Redesigning a minibinder against a fungal BAH domain-containing protein

The starting design is a minibinder of 86 residues in four helices. It has no dependable pose on its target, a fungal BAH domain-containing protein, so its contacts cannot be assigned. All structures and binding outcomes here are predictions drawn from modelled interfaces, not measurements.

Target sequence: MADAETCELSASHPPKPAATKSFTALLPEIKHQLIHLRHDHDKHEPEYFQDVAALSDVDLTAFDSDDIVAVRAGKVAYGVLIFGKVRLGKSNGGYIFVRWFVGGDDLDGDGVVEASEGEVEYKFHSFYTEDRHDAKPGERKYRAIMGEADELFFFSE

Starting design: GFDELMAKIRKAMKDNGNDNKGLEKDVEKAVKEYLEEYEKAGGNERKARKLFREAAARLEEAQEKNGVDDAELLLEMIYLVSDATQ

Each variant is built on the current lead, the best design so far, and compared with it. Residues belong to the binder unless assigned to the target.

1. Asn16Gln lengthens an amide in helix 1, and Glu76Ile swaps an acid for a hydrophobic side chain in helix 4. Neither original residue has a known partner. This variant is predicted to bind less tightly than the current lead. Its placement remains uncertain, leaving no contacts to explain why.

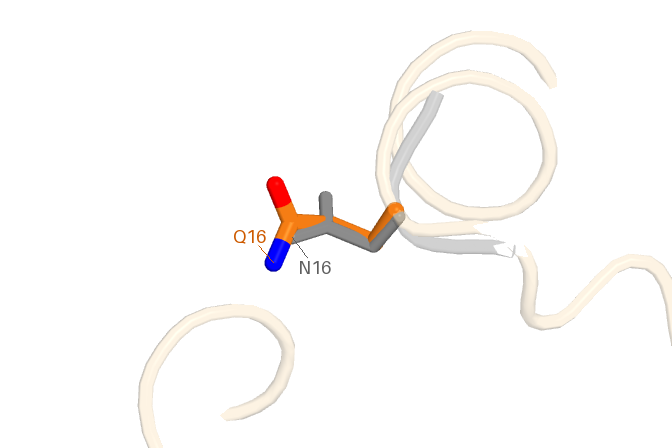
Asn16Gln, with the old binder laid onto the new pose, shows the old side chain in gray and the new in orange, with no target residue (blue in the close-ups) near enough to draw. In every panel, a dashed line is a polar contact in that particular model; the discussion ignores those that don't recur across predictions.

2. Asn16Lys adds a positive charge to helix 1, while Glu72Asp shortens an acid in helix 4, both at positions without assigned contacts. The predicted outcome is a loss of affinity. No reliable pose emerges, and neither replacement can be singled out.

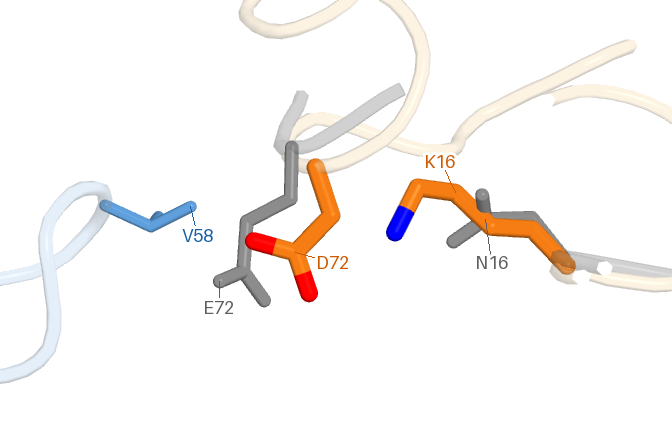
Glu72Asp and Asn16Lys are shown with target Val58, the old binder laid onto the new pose.

3. Arg49Asn and Arg53Phe replace two arginines, partners unknown, a turn apart on helix 3. In predicted binding, this is a step backward. That face loses positive charge, but the docking is too uncertain to establish a cause.

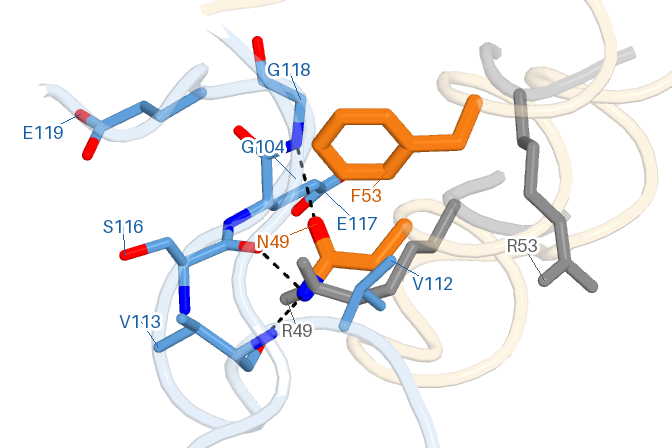
Arg49Asn and Arg53Phe appear with target Gly104, Val113, Glu117 and Glu119.

4. Arg49His shortens and largely neutralizes a side chain on helix 3, and Ala71Lys adds a long, basic one to helix 4. Neither position has defined contacts. The pair weakens modelled binding, and the binder still finds no settled position.

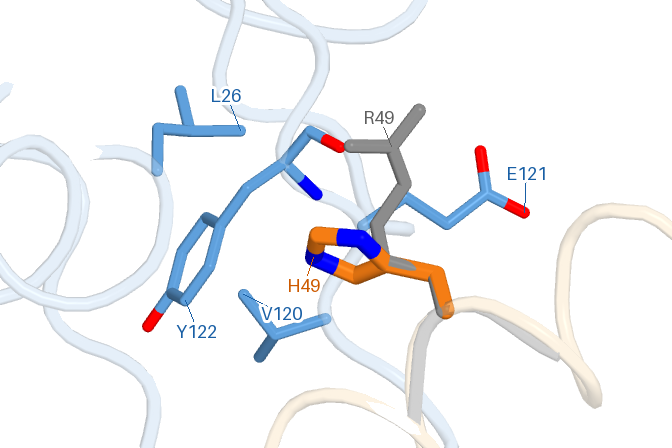
Arg49His is shown with target Leu26, Val120 and Tyr122, the old binder laid onto the new pose.

5. Glu45Tyr and Arg49Ala remove opposite charges from helix 3, where contacts are still unassigned. This variant is expected to bind about as tightly as the current lead. Tyr45 grazes target Glu114, Ala115 and Glu117, and Ala49 brushes target Val113. Such glancing contact probably buries too little surface to help, and the starting design stays.

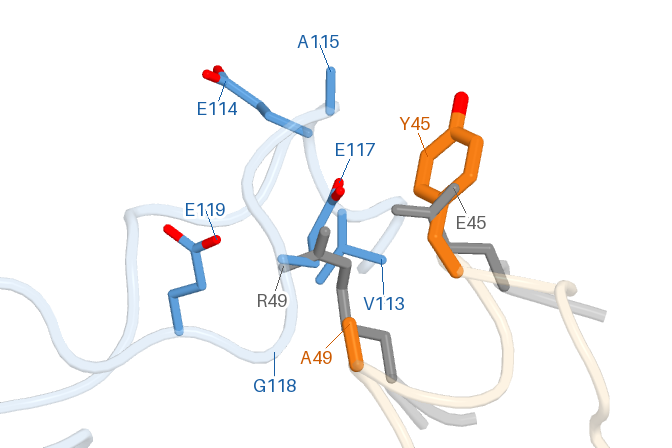
Arg49Ala and Glu45Tyr appear with target Val113, Glu114, Ala115 and Glu117.

6. Glu72Lys reverses a charge and Ser82Ala removes a hydroxyl, both on helix 4 and without known partners. The calculation gives a loss of affinity, with no trustworthy interface to account for it.

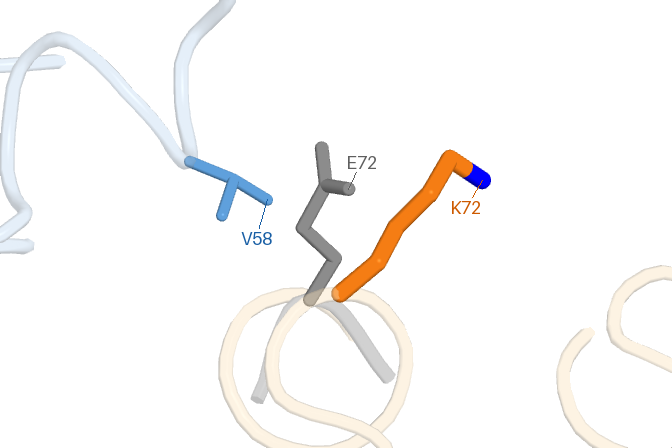
Glu72Lys is shown with target Val58, the old binder laid onto the new pose.

7. Arg49Phe and Arg53Glu put an aromatic ring and an acid in place of helix 3 arginines whose contacts are undefined. Predicted binding takes a step back. The docking stays unresolved, so any charge-based explanation is conjecture.

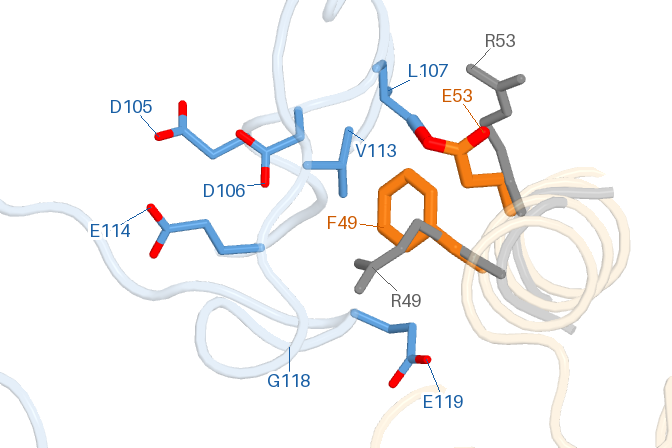
Arg49Phe and Arg53Glu appear with target Asp105, Asp106, Leu107 and Glu119.

8. Arg49Trp and Leu75Phe bring bulky rings to helices 3 and 4, replacing residues with no established contacts. They weaken computed binding. The added aromatic surface fails to anchor the binder in a credible pose.

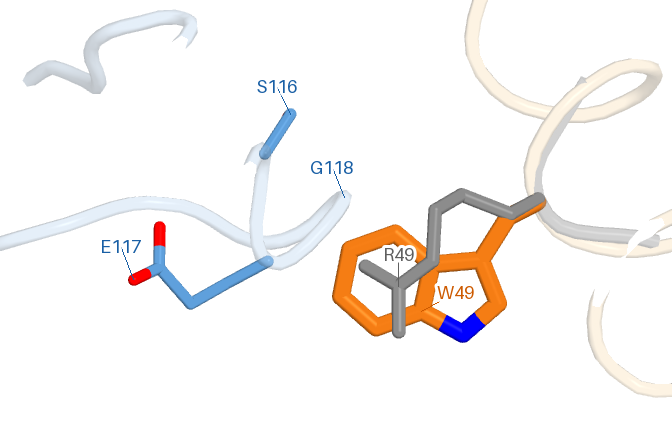
Arg49Trp is shown with target Ser116, Glu117 and Gly118, the old binder laid onto the new pose.

9. Arg49His returns, now with Ala71Met, which puts a flexible hydrophobic side chain on helix 4. The original residues have no assigned partners. This variant is predicted to bind less tightly and remains poorly placed. Both pairings with His49 fare worse, but histidine is never tested alone.

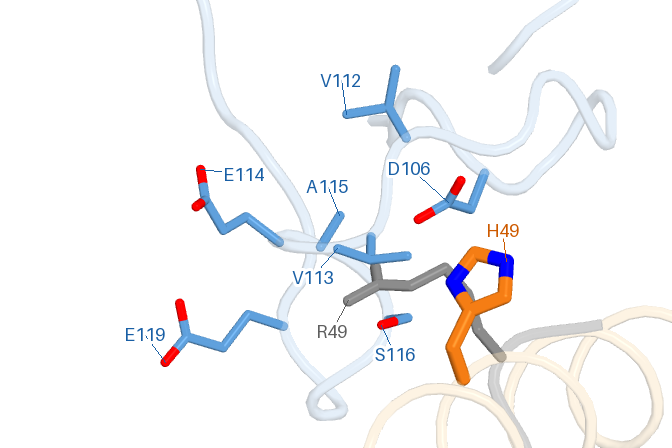
Arg49His appears with target Asp106, Val113, Glu114 and Glu119.

10. Glu60Gln and Glu76Leu neutralize acids on helices 3 and 4, neither with a known contact. The predicted outcome is lower affinity. No convincing pose appears, so the reason stays open.

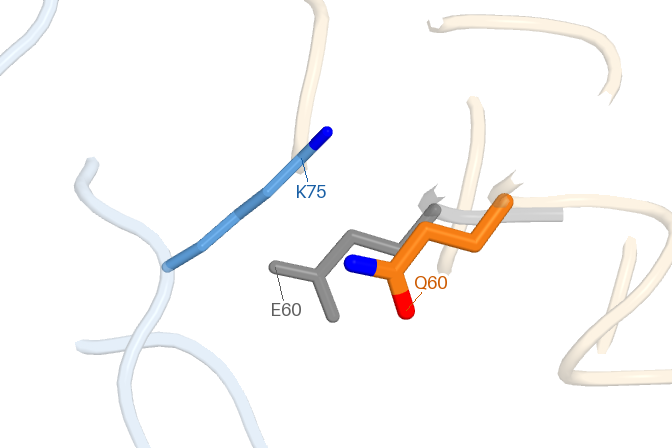
Glu60Gln is shown with target Lys75.

11. Glu45Ile on helix 3 and Asp69Tyr in the loop before helix 4 exchange acids of unknown role for less polar residues. For modelled binding, this is a setback, again without a dependable pose to interpret.

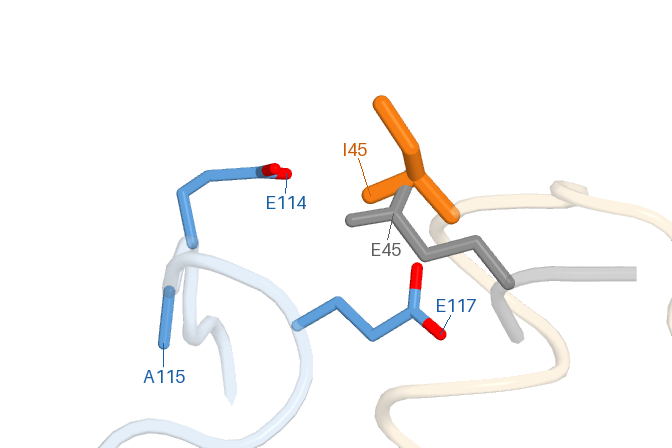
Glu45Ile appears with target Glu114, Ala115 and Glu117.

12. Arg53Leu and Glu64Arg remove one positive charge from helix 3 and introduce another farther along, where neither original has defined contacts. Together they greatly improve predicted binding, and this variant becomes the current lead. The binder now docks, with Leu53 resting against target Tyr78, Gly104 and Asp105, and Arg64 just reaching target Lys75. Hydrophobic packing on the tyrosine may help, as may the altered charge, but their shares cannot be separated.

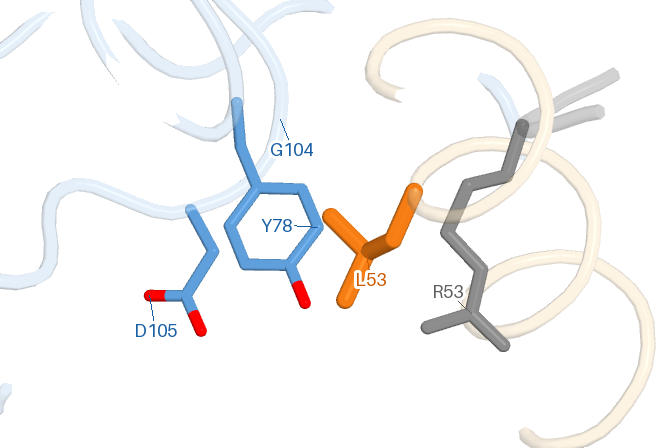
Arg53Leu is shown with target Tyr78, Gly104 and Asp105.

13. Leu53Arg restores arginine where leucine lies against target Tyr78, Gly104 and Asp105. Thr85Val replaces a helix 4 residue that skims target Gly118. This variant is predicted to bind more tightly, and both replacements carry forward. Arg53 packs against target Tyr78, Gly104 and Leu107 and hydrogen-bonds to the backbone of target Asp105, while Val85 only grazes target Glu119.

Elsewhere, Arg49 gains a salt bridge to target Asp105, Ile78 meets target Val120, and Tyr79 hydrogen-bonds to target Tyr122. Asn16 loses its hydrogen bond to target Lys16, and Glu45 leaves the similarly charged target Glu117. Better charge matching along this acidic loop plausibly contributes. Leucine at 53 is evidently not required for docking.

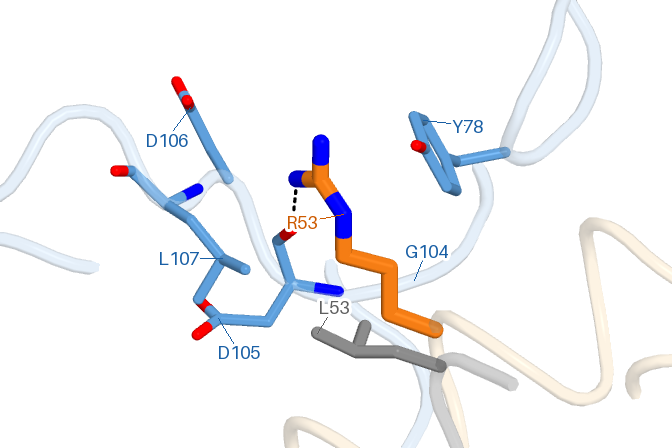
Leu53Arg appears with target Tyr78, Gly104, Asp105 and Leu107.

14. Ala56Val enlarges a helix 3 residue that lies against target Tyr78. Glu72Asp shortens an acid that packs against and hydrogen-bonds to target His13. The predicted outcome is a gain of affinity, making this the current lead. Val56 stays on the tyrosine, and Asp72 keeps the hydrogen bond without the packing. Ser82 loses a hydrogen bond to the backbone of target Glu119. Valine may cover the ring better, though neither replacement is isolated. Glu72Asp also occurs in the poorer variant 2, so its companions and background seem to matter.

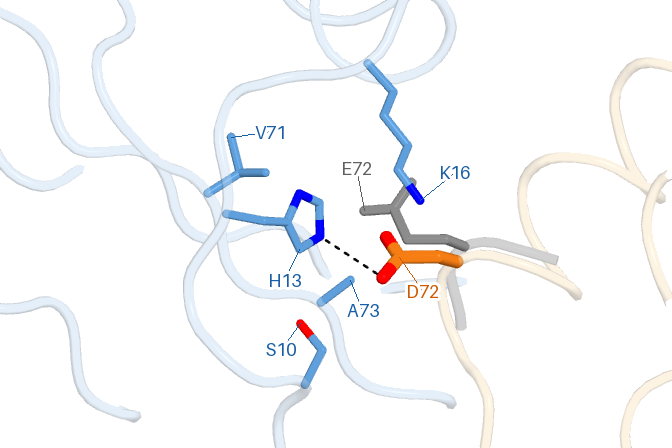
Glu72Asp is shown with target Ser10, His13, Lys16 and Ala73.

15. Asp19Asn neutralizes a loop residue with no lasting target contact, and Tyr38Arg replaces a helix 2 ring that brushes target Glu119. In predicted binding, this is neither a gain nor a loss, and the current lead stays. Asn19 still has no steady partner, while Arg38 forms a salt bridge with target Glu119. An exposed ion pair may only repay the cost of displacing water.

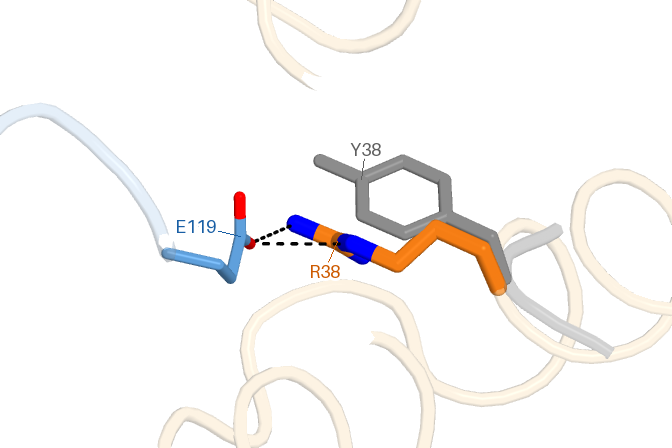
Tyr38Arg appears with target Glu119.

16. Arg53His changes the residue lying against target Tyr78, Gly104 and Leu107. Gln63Arg replaces a helix 3 amide that packs against and hydrogen-bonds to target Lys75. The pair sharply weakens computed binding and is dropped. His53 keeps target Tyr78 and Leu107 and hydrogen-bonds to the backbone of target Asp105, but leaves target Gly104. Arg63 sets its positive charge against target Lys75, which loses its salt bridge with Glu60 and backbone hydrogen bond with Val68. Repulsion there is a likely contributor, apparently outweighing new packing of Ala71 on that lysine and Asp72 on target Lys16.

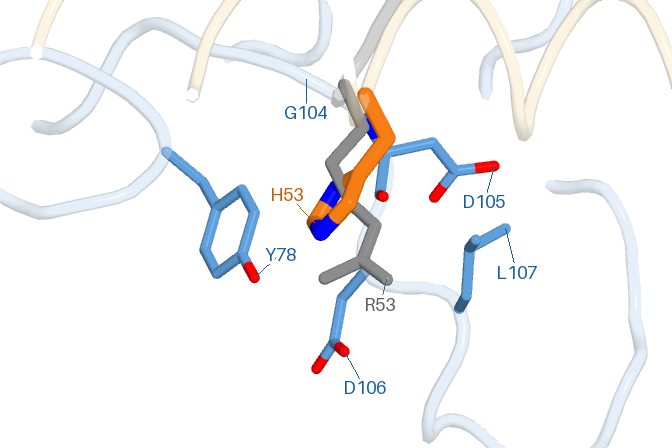
Arg53His is shown with target Tyr78, Gly104, Asp105 and Leu107.

17. Gln63Trp puts a large ring in place of the amide bonded to target Lys75. Ile78Gln makes a helix 4 residue polar where it rests on target Val120. This variant is predicted to bind far less tightly than the current lead, which is kept. The reliable pose disappears altogether. Crowding at the lysine or loss of hydrophobic packing could each be responsible.

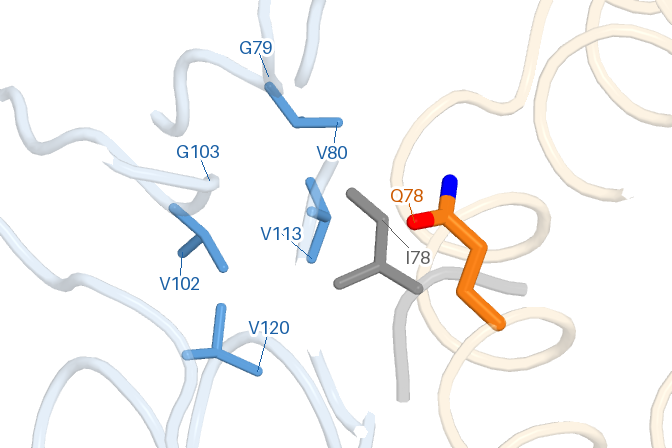
Ile78Gln appears with target Val80, Val102 and Val120.

18. Phe52Leu shrinks a helix 3 residue lying across target Gly104, Glu119 and Val120. Asp69Gly removes a loop acid close to the similarly charged target Glu8. The predicted outcome is a loss of affinity, so neither is kept. Leu52 retains only target Gly104, Gly69 grazes target Lys75, and Tyr79 loses its hydrogen bond to target Tyr122. Tyr38 gains a hydrogen bond to target Glu117, Ala48 packs on that glutamate, and Ser82 bonds to the backbone of target Gly118. These gains may not offset the ring's lost coverage, although glycine could also loosen the loop.

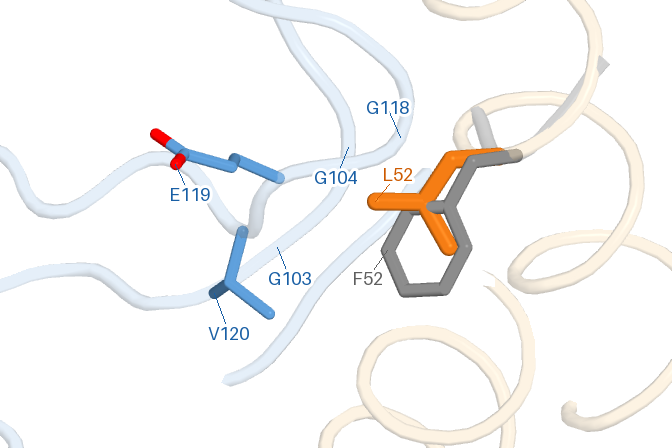
Phe52Leu is shown with target Gly104, Glu119 and Val120.

The best design is variant 14, carrying Ala56Val, Glu64Arg, Glu72Asp and Thr85Val. It has a confidently modelled interface and is predicted to bind far better than the starting design.

Final design: GFDELMAKIRKAMKDNGNDNKGLEKDVEKAVKEYLEEYEKAGGNERKARKLFREAVARLEEAQRKNGVDDADLLLEMIYLVSDAVQ

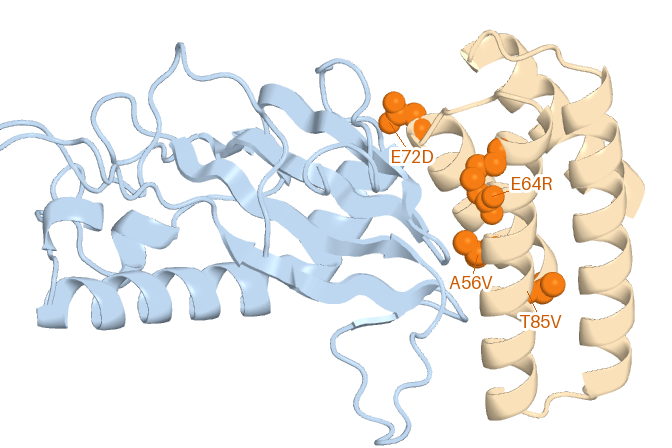
The whole final complex shows the target in pale blue and the binder in pale orange, with side chains that differ from the start as orange spheres.

The predictions favor an interface carried by helices 3 and 4, though paired replacements leave individual contributions uncertain. At its hydrophobic center, they favor an aromatic residue at 52 and nonpolar side chains at 74, 75 and 78, collectively covering target Val80, Val102 and Val120. Small nonpolar residues suit 56 and 57, against target Tyr78, and 71, against target Ala73 and Gly74. Tyr79 supplies both packing and hydrogen bonds at target Ala18 and Tyr122.

Around this center, the models favor long, basic side chains at 49, 50 and 53, facing the target loop that holds Asp105 and Leu107. Target Lys75 is best met by an acid at 60, an amide at 63 and the backbone of 68, and target His13 by a hydrogen-bonding acid at 72. Arg64 and Val85 accompany predicted gains without a clear contact-based explanation. The predictions argue against positive charge or bulk at 63, a polar residue at 78, a smaller one at 52, and relying on a peripheral salt bridge to add affinity.